The target is an exonuclease domain-containing protein from Rhizoctonia solani, possibly just one domain of it: MHPYSAASTSLIPSKTPLAVPPKYYSPERYRGLSCLAVGAGAGGSVNMLAKVIIVDYWGNAMLDTFVRPTEPVIDYRTAQTKITDEDLDGPQALPFAIVQARVIELISGYIIIGHSLWNDLSVLGIG

The starting binder is a nanobody, numbered sequentially along its chain: DVQLQASGGGSVQAGGSLRLSCVASQNISRLPDVGWYRQVPGSQRERVALIFKDMIDYAGSVEGRFTISRDNAKNSIYLQMNNLKPEDSAVYYCRAAKERSYWGQGTQVTVSS

This is the structural model for those sequences.
């Protein structure tokens, strides 16, 4: 699975708690992170954050938002992301600075579950 | 638990103004995320304005006409709505949040042509 595919993220938890060893019995310490990126820069080769989802251990959304572009979008990567210009230019997209600050607030001090998390943290500018 | 009570809605002619208020039952100074949302029957609730810590964002359709503010000493969140248009007619809900969201019961705004 490619690390940027929403379908490849096993971080979207089910409604049931994850099965863990007894020493990890504090489910509140776990949070899932999933990001989608679109292409910016020459040839659309630069990853630019476009969507963020953070969930708690039980699968409840803590953050689920489109992110307003900071550069022109060259490649929406719609086949993988399903993201359109209306999603990112619409009234519900949040500015990158607000998204970054909310993500930092929600993940600091927690065990983060994700697929290819280094890619997600990179496009979030956390790191 | 935090209880939010929204008020200030009403009927107004296009071009008019209203000020919405949202009073919390408890201290909201520790809730970094406050906002106003609106909903027209048959549509999803949409964000109108928010404050997250020191950052403010408005929906493009209301920018320049609406101003969100909070007063932590009064446990209150406000929305000043100027130059109202018929498309602003909706039920307006206030929200305050950190990890959990607390919602007001809504206040109706109706703008006539």
């Amino acid at each position: 699975m490619h690390p940027y595919s929403a379908a490849s993220t096993s971080l979207i938890p089910s409604k049931t708690p994850l099965a863990v060893p007894p020493k990890y019995y504090s489910p509140e310490r776990y949070r899932g992170l999933s990001c989608l990126a679109v292409g910016a820069g020459a040839g659309g080769s630069v990853n630019m954050l476009a969507k963020v989802i953070i969930v708690d251990y039980w699968g409840n959304a803590m953050l689920d938002t489109f992110v307003r572009p900071t550069e022109p979008v060259i490649d929406y990567r719609t086949a993988q992301t399903k993201i359109t210009d209306e999603d990112l230019d619409g009234p519900q997209a949040l500015p990158f600075a607000i998204v970054q600050a909310r993500v930092i607030e929600l993940i600091s001090g927690y065990i983060i579950i994700g697929h290819s998390l280094w890619n997600d943290l990179s496009v979030l500018g956390i790191g | 638990d935090v209880q939010l009570q929204a008020s200030g809605g009403g009927s107004v002619q296009a071009g008019g103004s209203l000020r919405l208020s949202c009073v919390a039952s408890q201290n909201i100074s520790r809730l970094p995320d406050v906002g106003w949302y609106r909903q027209v029957p048959g549509s999803q609730r949409e964000r109108v304005a928010l404050i997250f810590k020191d950052m403010i964002d408005y929906a493009g359709s209301v920018e320049g006409r609406f101003t969100i503010s909070r007063d932590n000493a009064k446990n209150s969140i406000y929305l000043q709505m100027n130059n109202l248009k018929p498309e602003d007619s909706a039920v307006y809900y206030c929200r305050a949040a950190k990890e959990r969201s607390y919602w007001g019961q809504g206040t109706q705004v109706t703008v006539s042509s």

The site centres on a target helix carrying Ala97, Ile98, Ala101, Arg102, Glu105 and Leu106. Around it lie the strand residues Arg31 and Met62, and loops bearing Asp56, Arg68 and the stretch from Pro91 to Pro95. All structures and binding effects here are computed estimates that only experiments could confirm. Each trial makes substitutions in the template, meaning the best design so far.

The first trial, D33R, replaces the binder's Asp33 in CDR1, which forms a salt bridge with target Arg102. Compared with the template, the variant shows a large predicted loss of affinity. No reliable binding arrangement emerges, probably because an attraction to Arg102 has become a repulsion between positive charges.

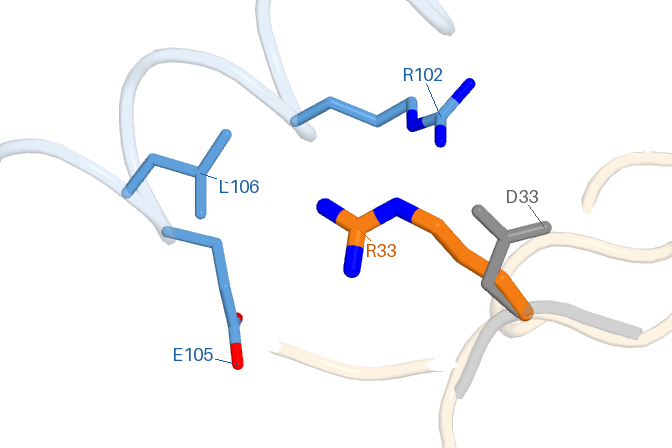
D33R overlaid on the template's pose near target Arg102, Glu105 and Leu106, with the old side chain gray, the new one orange and target residues blue. Throughout, dashed lines are the polar contacts of just the one model drawn; only those that persist from model to model count as bonds in the text.

Next door, P32R replaces a proline that makes no consistent contact with the target. It leaves the nanobody a weaker binder in the prediction. The arginine does form a salt bridge with target Glu105, so the contacts do not explain the loss. An added ion pair is no guarantee of improvement.

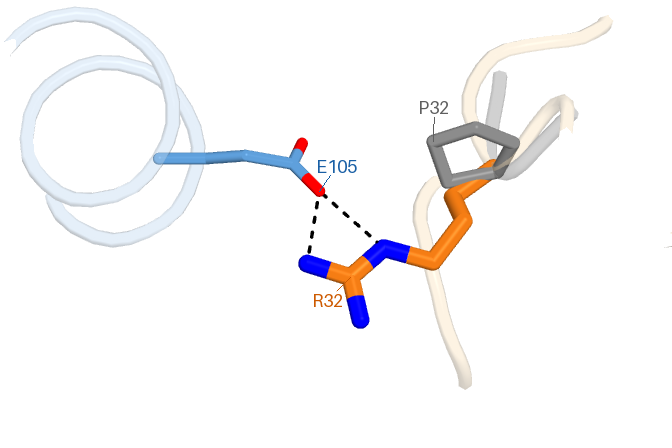
P32R beside target Glu105.

I56V and D57P come together in CDR2. The binder's Ile56 only grazes target Ile98, while its Asp57 pairs with target Arg68 and rests against Pro95. When both are introduced, predicted binding is greatly weakened, and the complex cannot be modelled with confidence. Proline removes the charge and restricts the backbone, either of which could matter, but the substitutions cannot be judged separately.

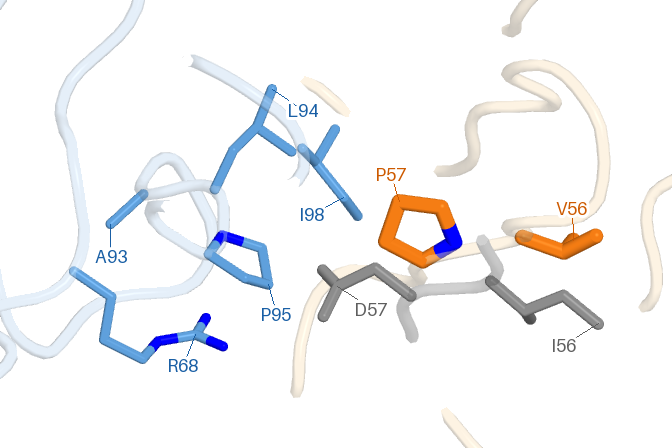
I56V and D57P near target Arg68, Pro95 and Ile98.

D33E lengthens the acidic side chain that pairs with target Arg102. This variant shows essentially no change in predicted affinity. Glutamate keeps the salt bridge and also lies against the arginine, while the binder's Glu99 gains packing with target Arg31. Charge seems to matter more than length here, and the template keeps its aspartate.

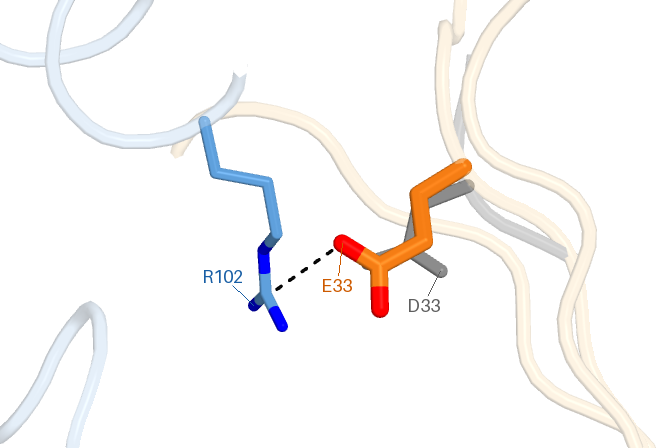
D33E beside target Arg102.

F52M replaces the CDR2 phenylalanine that sits against target Ala101 and Arg102. The result is a far weaker predicted binder, with no dependable placement on the target. Methionine is hydrophobic too, so the helix may need the broad, rigid face of a ring rather than a flexible chain.

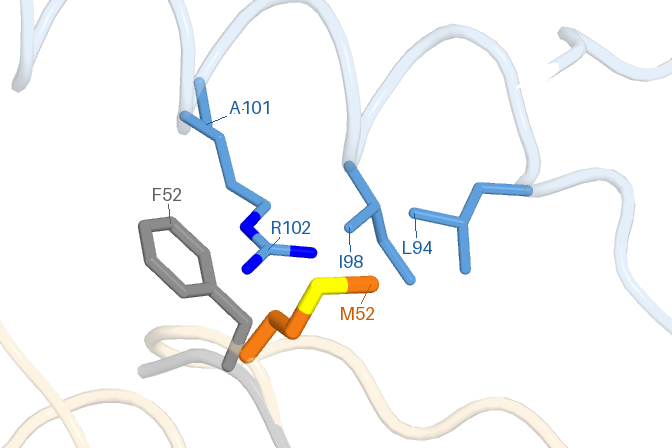
F52M overlaid on the template's pose near target Ile98, Ala101 and Arg102.

D33Q and K53F alter the binder's Asp33 and Lys53, which form salt bridges with target Arg102 and Glu105, respectively. With both introduced, computed binding weakens sharply and no credible complex is found. Neither replacement is charged, so lost charge pairing with the helix is a likely cause, though each substitution's share is unknown.

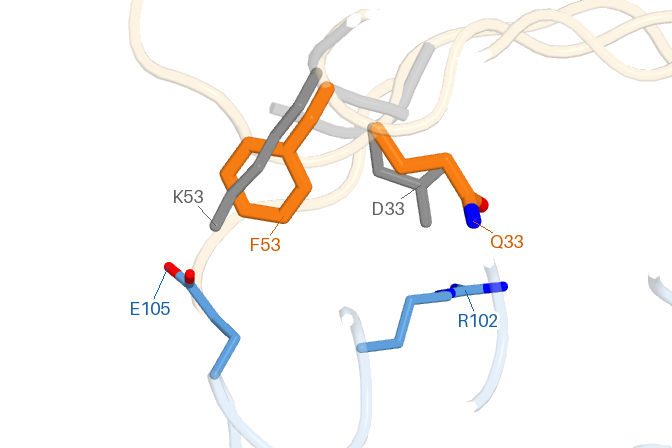
D33Q and K53F overlaid on the template's pose near target Arg102 and Glu105.

F52S puts a small polar residue in place of the ring that covers target Ala101 and Arg102. Relative to the template, the predicted loss of affinity is large, and the binding geometry is uncertain. Serine presumably leaves bare the surface that phenylalanine buries.

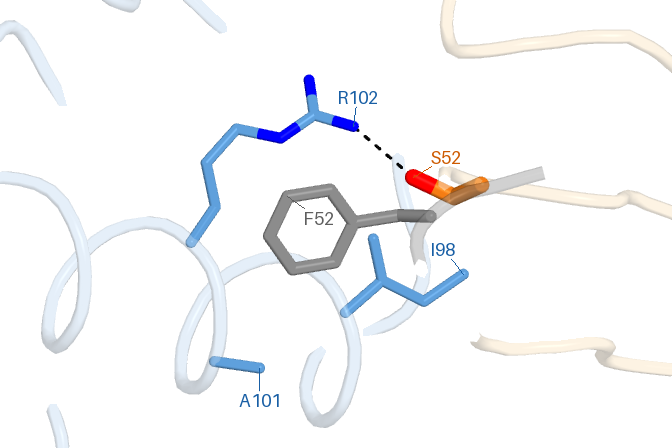
F52S near target Ile98, Ala101 and Arg102.

In CDR3, K98R replaces a lysine that only brushes target Glu105. It leaves the nanobody an about equally good binder by prediction. Arginine reaches Glu105 to form a salt bridge, but ion pairs compete with water, which may cancel the benefit. The substitution is not kept.

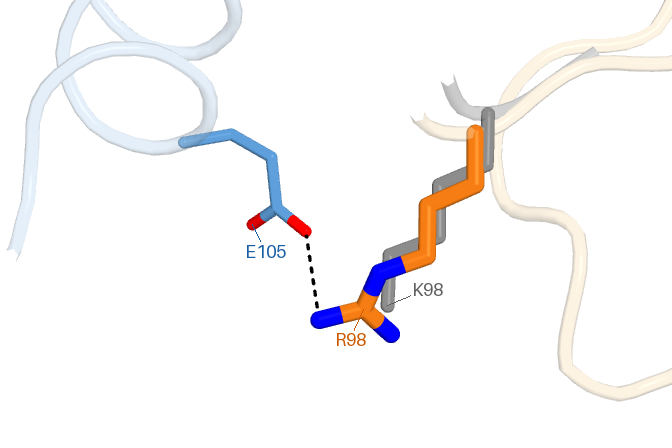
K98R beside target Glu105.

F52N and Y58N exchange CDR2 aromatics for asparagine. The binder's Phe52 lies against target Ala101 and Arg102, while its Tyr58 has no regular partner on the target. When they are introduced together, predicted binding is much weakened, with no trustworthy pose. This fits the earlier replacements of Phe52, although Y58N may contribute too.

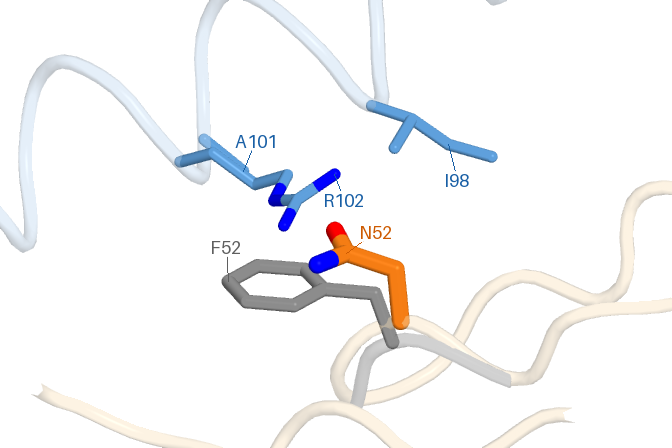
F52N overlaid on the template's pose near target Ile98, Ala101 and Arg102.

R100Y changes a CDR3 arginine that has no lasting contact with the target. The variant shows a predicted gain in affinity and becomes the template. Tyrosine hydrogen-bonds to target Asp56 and packs against both Asp56 and Met62, although the binder's framework Arg47 loses a hydrogen bond to the backbone of target Gln92. A ring tipped with a hydroxyl plausibly suits this patch, where a hydrophobic side chain lies near an acid.

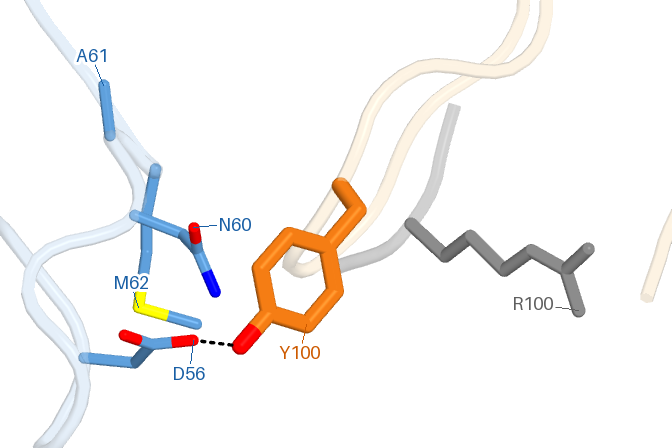
R100Y near target Asp56, Asn60, Ala61 and Met62.

L50F and Y100G are tried together. The binder's Leu50 in CDR2 nestles against target Leu94 and Ile98, and its Tyr100 engages Asp56 and Met62. The pair makes a far weaker predicted binder that cannot be placed reliably. Phenylalanine may crowd the leucine's space and glycine has no side chain to offer, but this trial cannot apportion the loss.

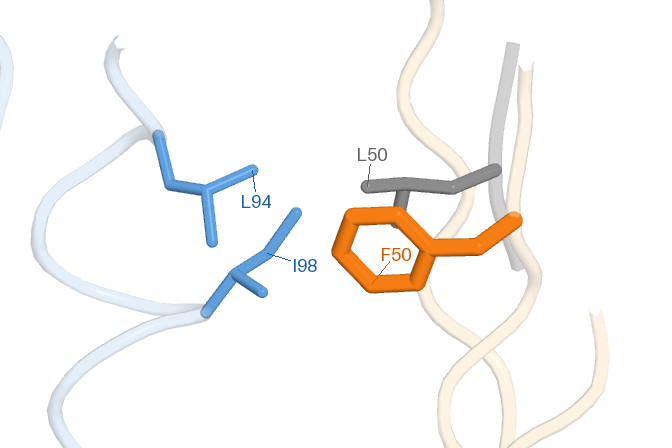
L50F near target Leu94 and Ile98.

P32H and D33E revisit CDR1, where the proline makes no sustained contact and the aspartate pairs with target Arg102. When both enter the template, predicted binding improves, and both are carried forward. The binder's His32 hydrogen-bonds to and packs against target Glu105, while Glu33 keeps the salt bridge. Elsewhere, the binder's Lys98 gains a backbone hydrogen bond with target Arg102, and its Arg47 regains the bond to Gln92 and no longer sits near the like-charged Arg68. D33E alone was neutral on an earlier template, but P32H is untested alone, so the gain belongs to the pair.

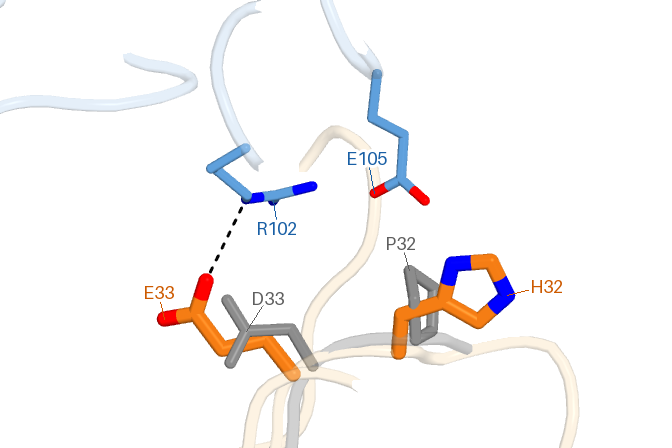
P32H and D33E near target Glu105 and Arg102.

Y100V replaces the tyrosine that engages target Asp56 and Met62. Against the template, this variant shows a predicted loss of affinity. Valine holds no stable contact, and the binder's Arg47 is again near target Arg68. Valine probably lacks the reach for this patch, and it has no hydroxyl for Asp56.

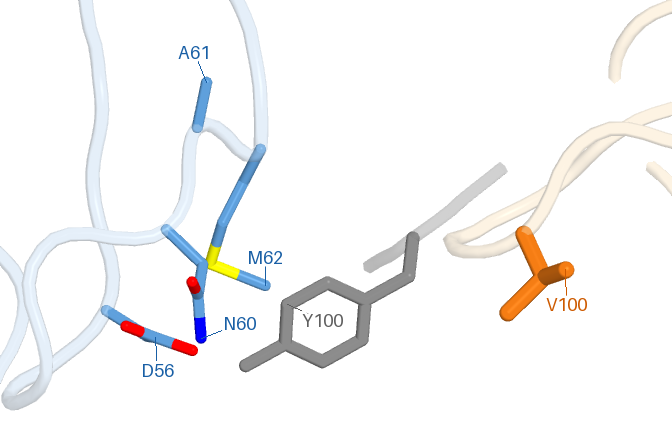
Y100V near target Asp56, Asn60, Ala61 and Met62.

E99D shortens the CDR3 acid that pairs with target Arg31 and lies against Met62. It yields a stronger predicted binder, which becomes the template. Aspartate makes the same contacts, so they do not account for the gain. A shorter side chain may simply give up less freedom on binding.

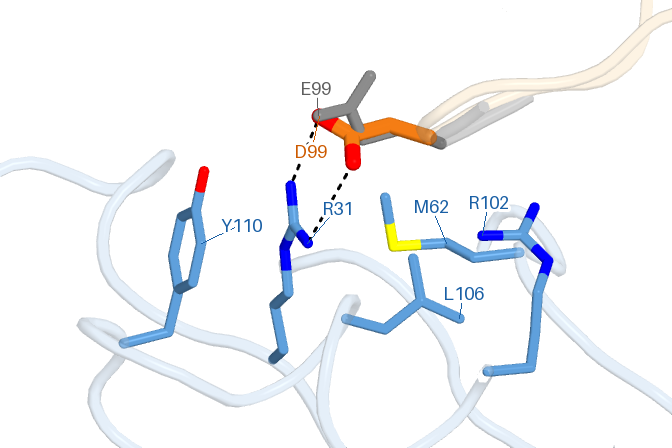
E99D near target Arg31, Met62 and Arg102.

K98R and S101A both fall in CDR3. The binder's Lys98 has a backbone hydrogen bond with target Arg102, and its Ser101 has no persistent contact. With both introduced, predicted binding is improved, and this variant is the new template. Arg98 keeps the backbone bond and adds packing and a salt bridge with target Glu105, while the new alanine stays clear of the target. K98R alone was neutral earlier, so the gain could reflect its changed surroundings, an indirect effect of S101A, or both.

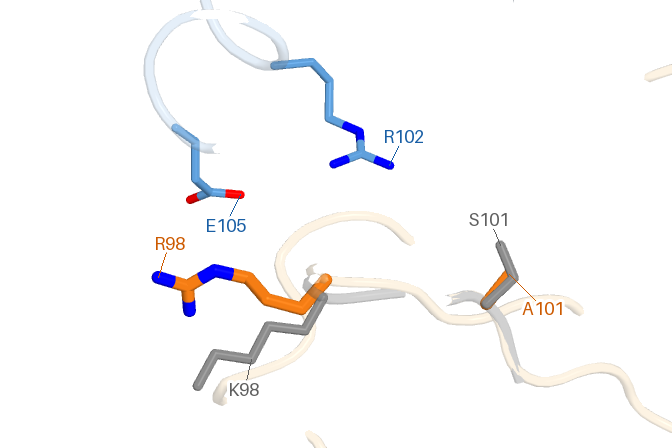
K98R and S101A with target Arg102 and Glu105.

A59S and R98P replace a CDR2 alanine that skims target Pro91 and the arginine that engages target Arg102 and Glu105. The variant shows a large predicted loss of affinity. Serine still only skims Pro91, and proline retains none of the arginine's contacts. The binder's Arg47 also loses a hydrogen bond to the backbone of target Pro91, and its Leu50 comes off target Ile98. Proline lacks charge and may reshape CDR3, but A59S cannot be excluded as a cause.

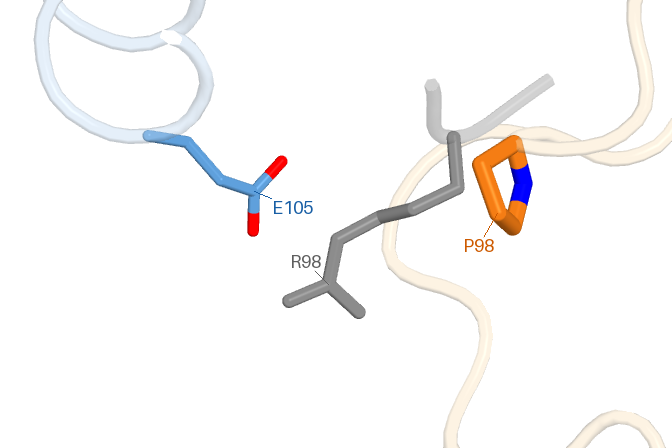
R98P beside target Glu105.

D99W replaces the aspartate that pairs with target Arg31 and touches Met62. It leaves a weaker binder in the prediction. Tryptophan packs against target Arg31, Met62, Glu105 and Leu106, but the salt bridge is gone and the binder's Arg98 loses its packing against Glu105. Broader contact apparently cannot make up for the missing charge.

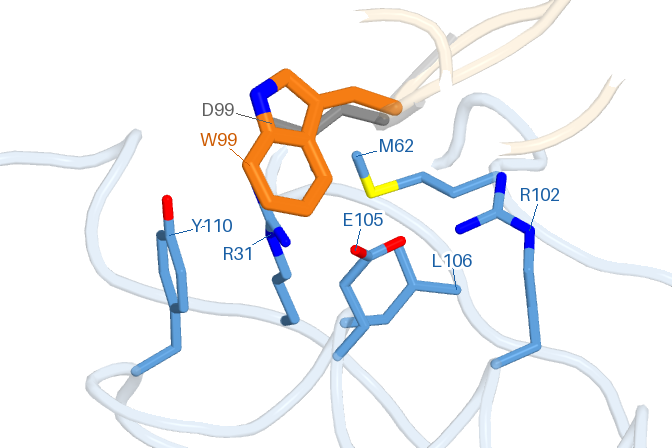
D99W among target Arg31, Met62, Glu105 and Leu106.

The best design overall carries P32H, D33E, K98R, E99D, R100Y and S101A. It is confidently modelled and predicted to bind far better than the start: DVQLQASGGGSVQAGGSLRLSCVASQNISRLHEVGWYRQVPGSQRERVALIFKDMIDYAGSVEGRFTISRDNAKNSIYLQMNNLKPEDSAVYYCRAARDYAYWGQGTQVTVSS

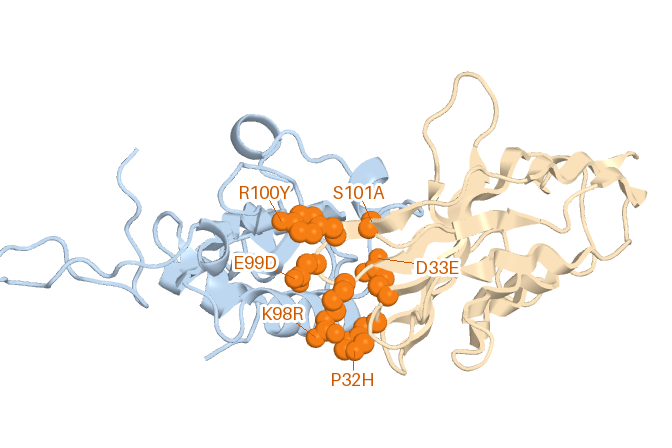
The final complex, with the target pale blue, the binder pale orange and side chains that differ from the start as orange spheres.

The predictions favor a binder that combines hydrophobic cover of the target helix with matched charges around it. Binder Phe52 spreads over target Ile98, Ala101, Arg102 and Glu105, with Leu50 and Met55 also against Ile98. Acids belong at binder position 33 for target Arg102 and at 99, preferably aspartate, for Arg31. Target Glu105 is met by the binder's His32, Lys53 and Arg98, and tyrosine at binder position 100 suits target Asp56 and Met62. On the other flank, the binder's Asp57 pairs with target Arg68, and its framework Arg47 hydrogen-bonds to the target backbone from Pro91 to Ala93, though neither is tested alone.

The predictions disfavor losing the ring at binder position 52, arginine at 32 or 33, tryptophan at 99 and valine at 100. Proline at 57 or 98, phenylalanine at 50 or 53, glutamine at 33 and glycine at 100 also call for caution, although each was tried only alongside another substitution.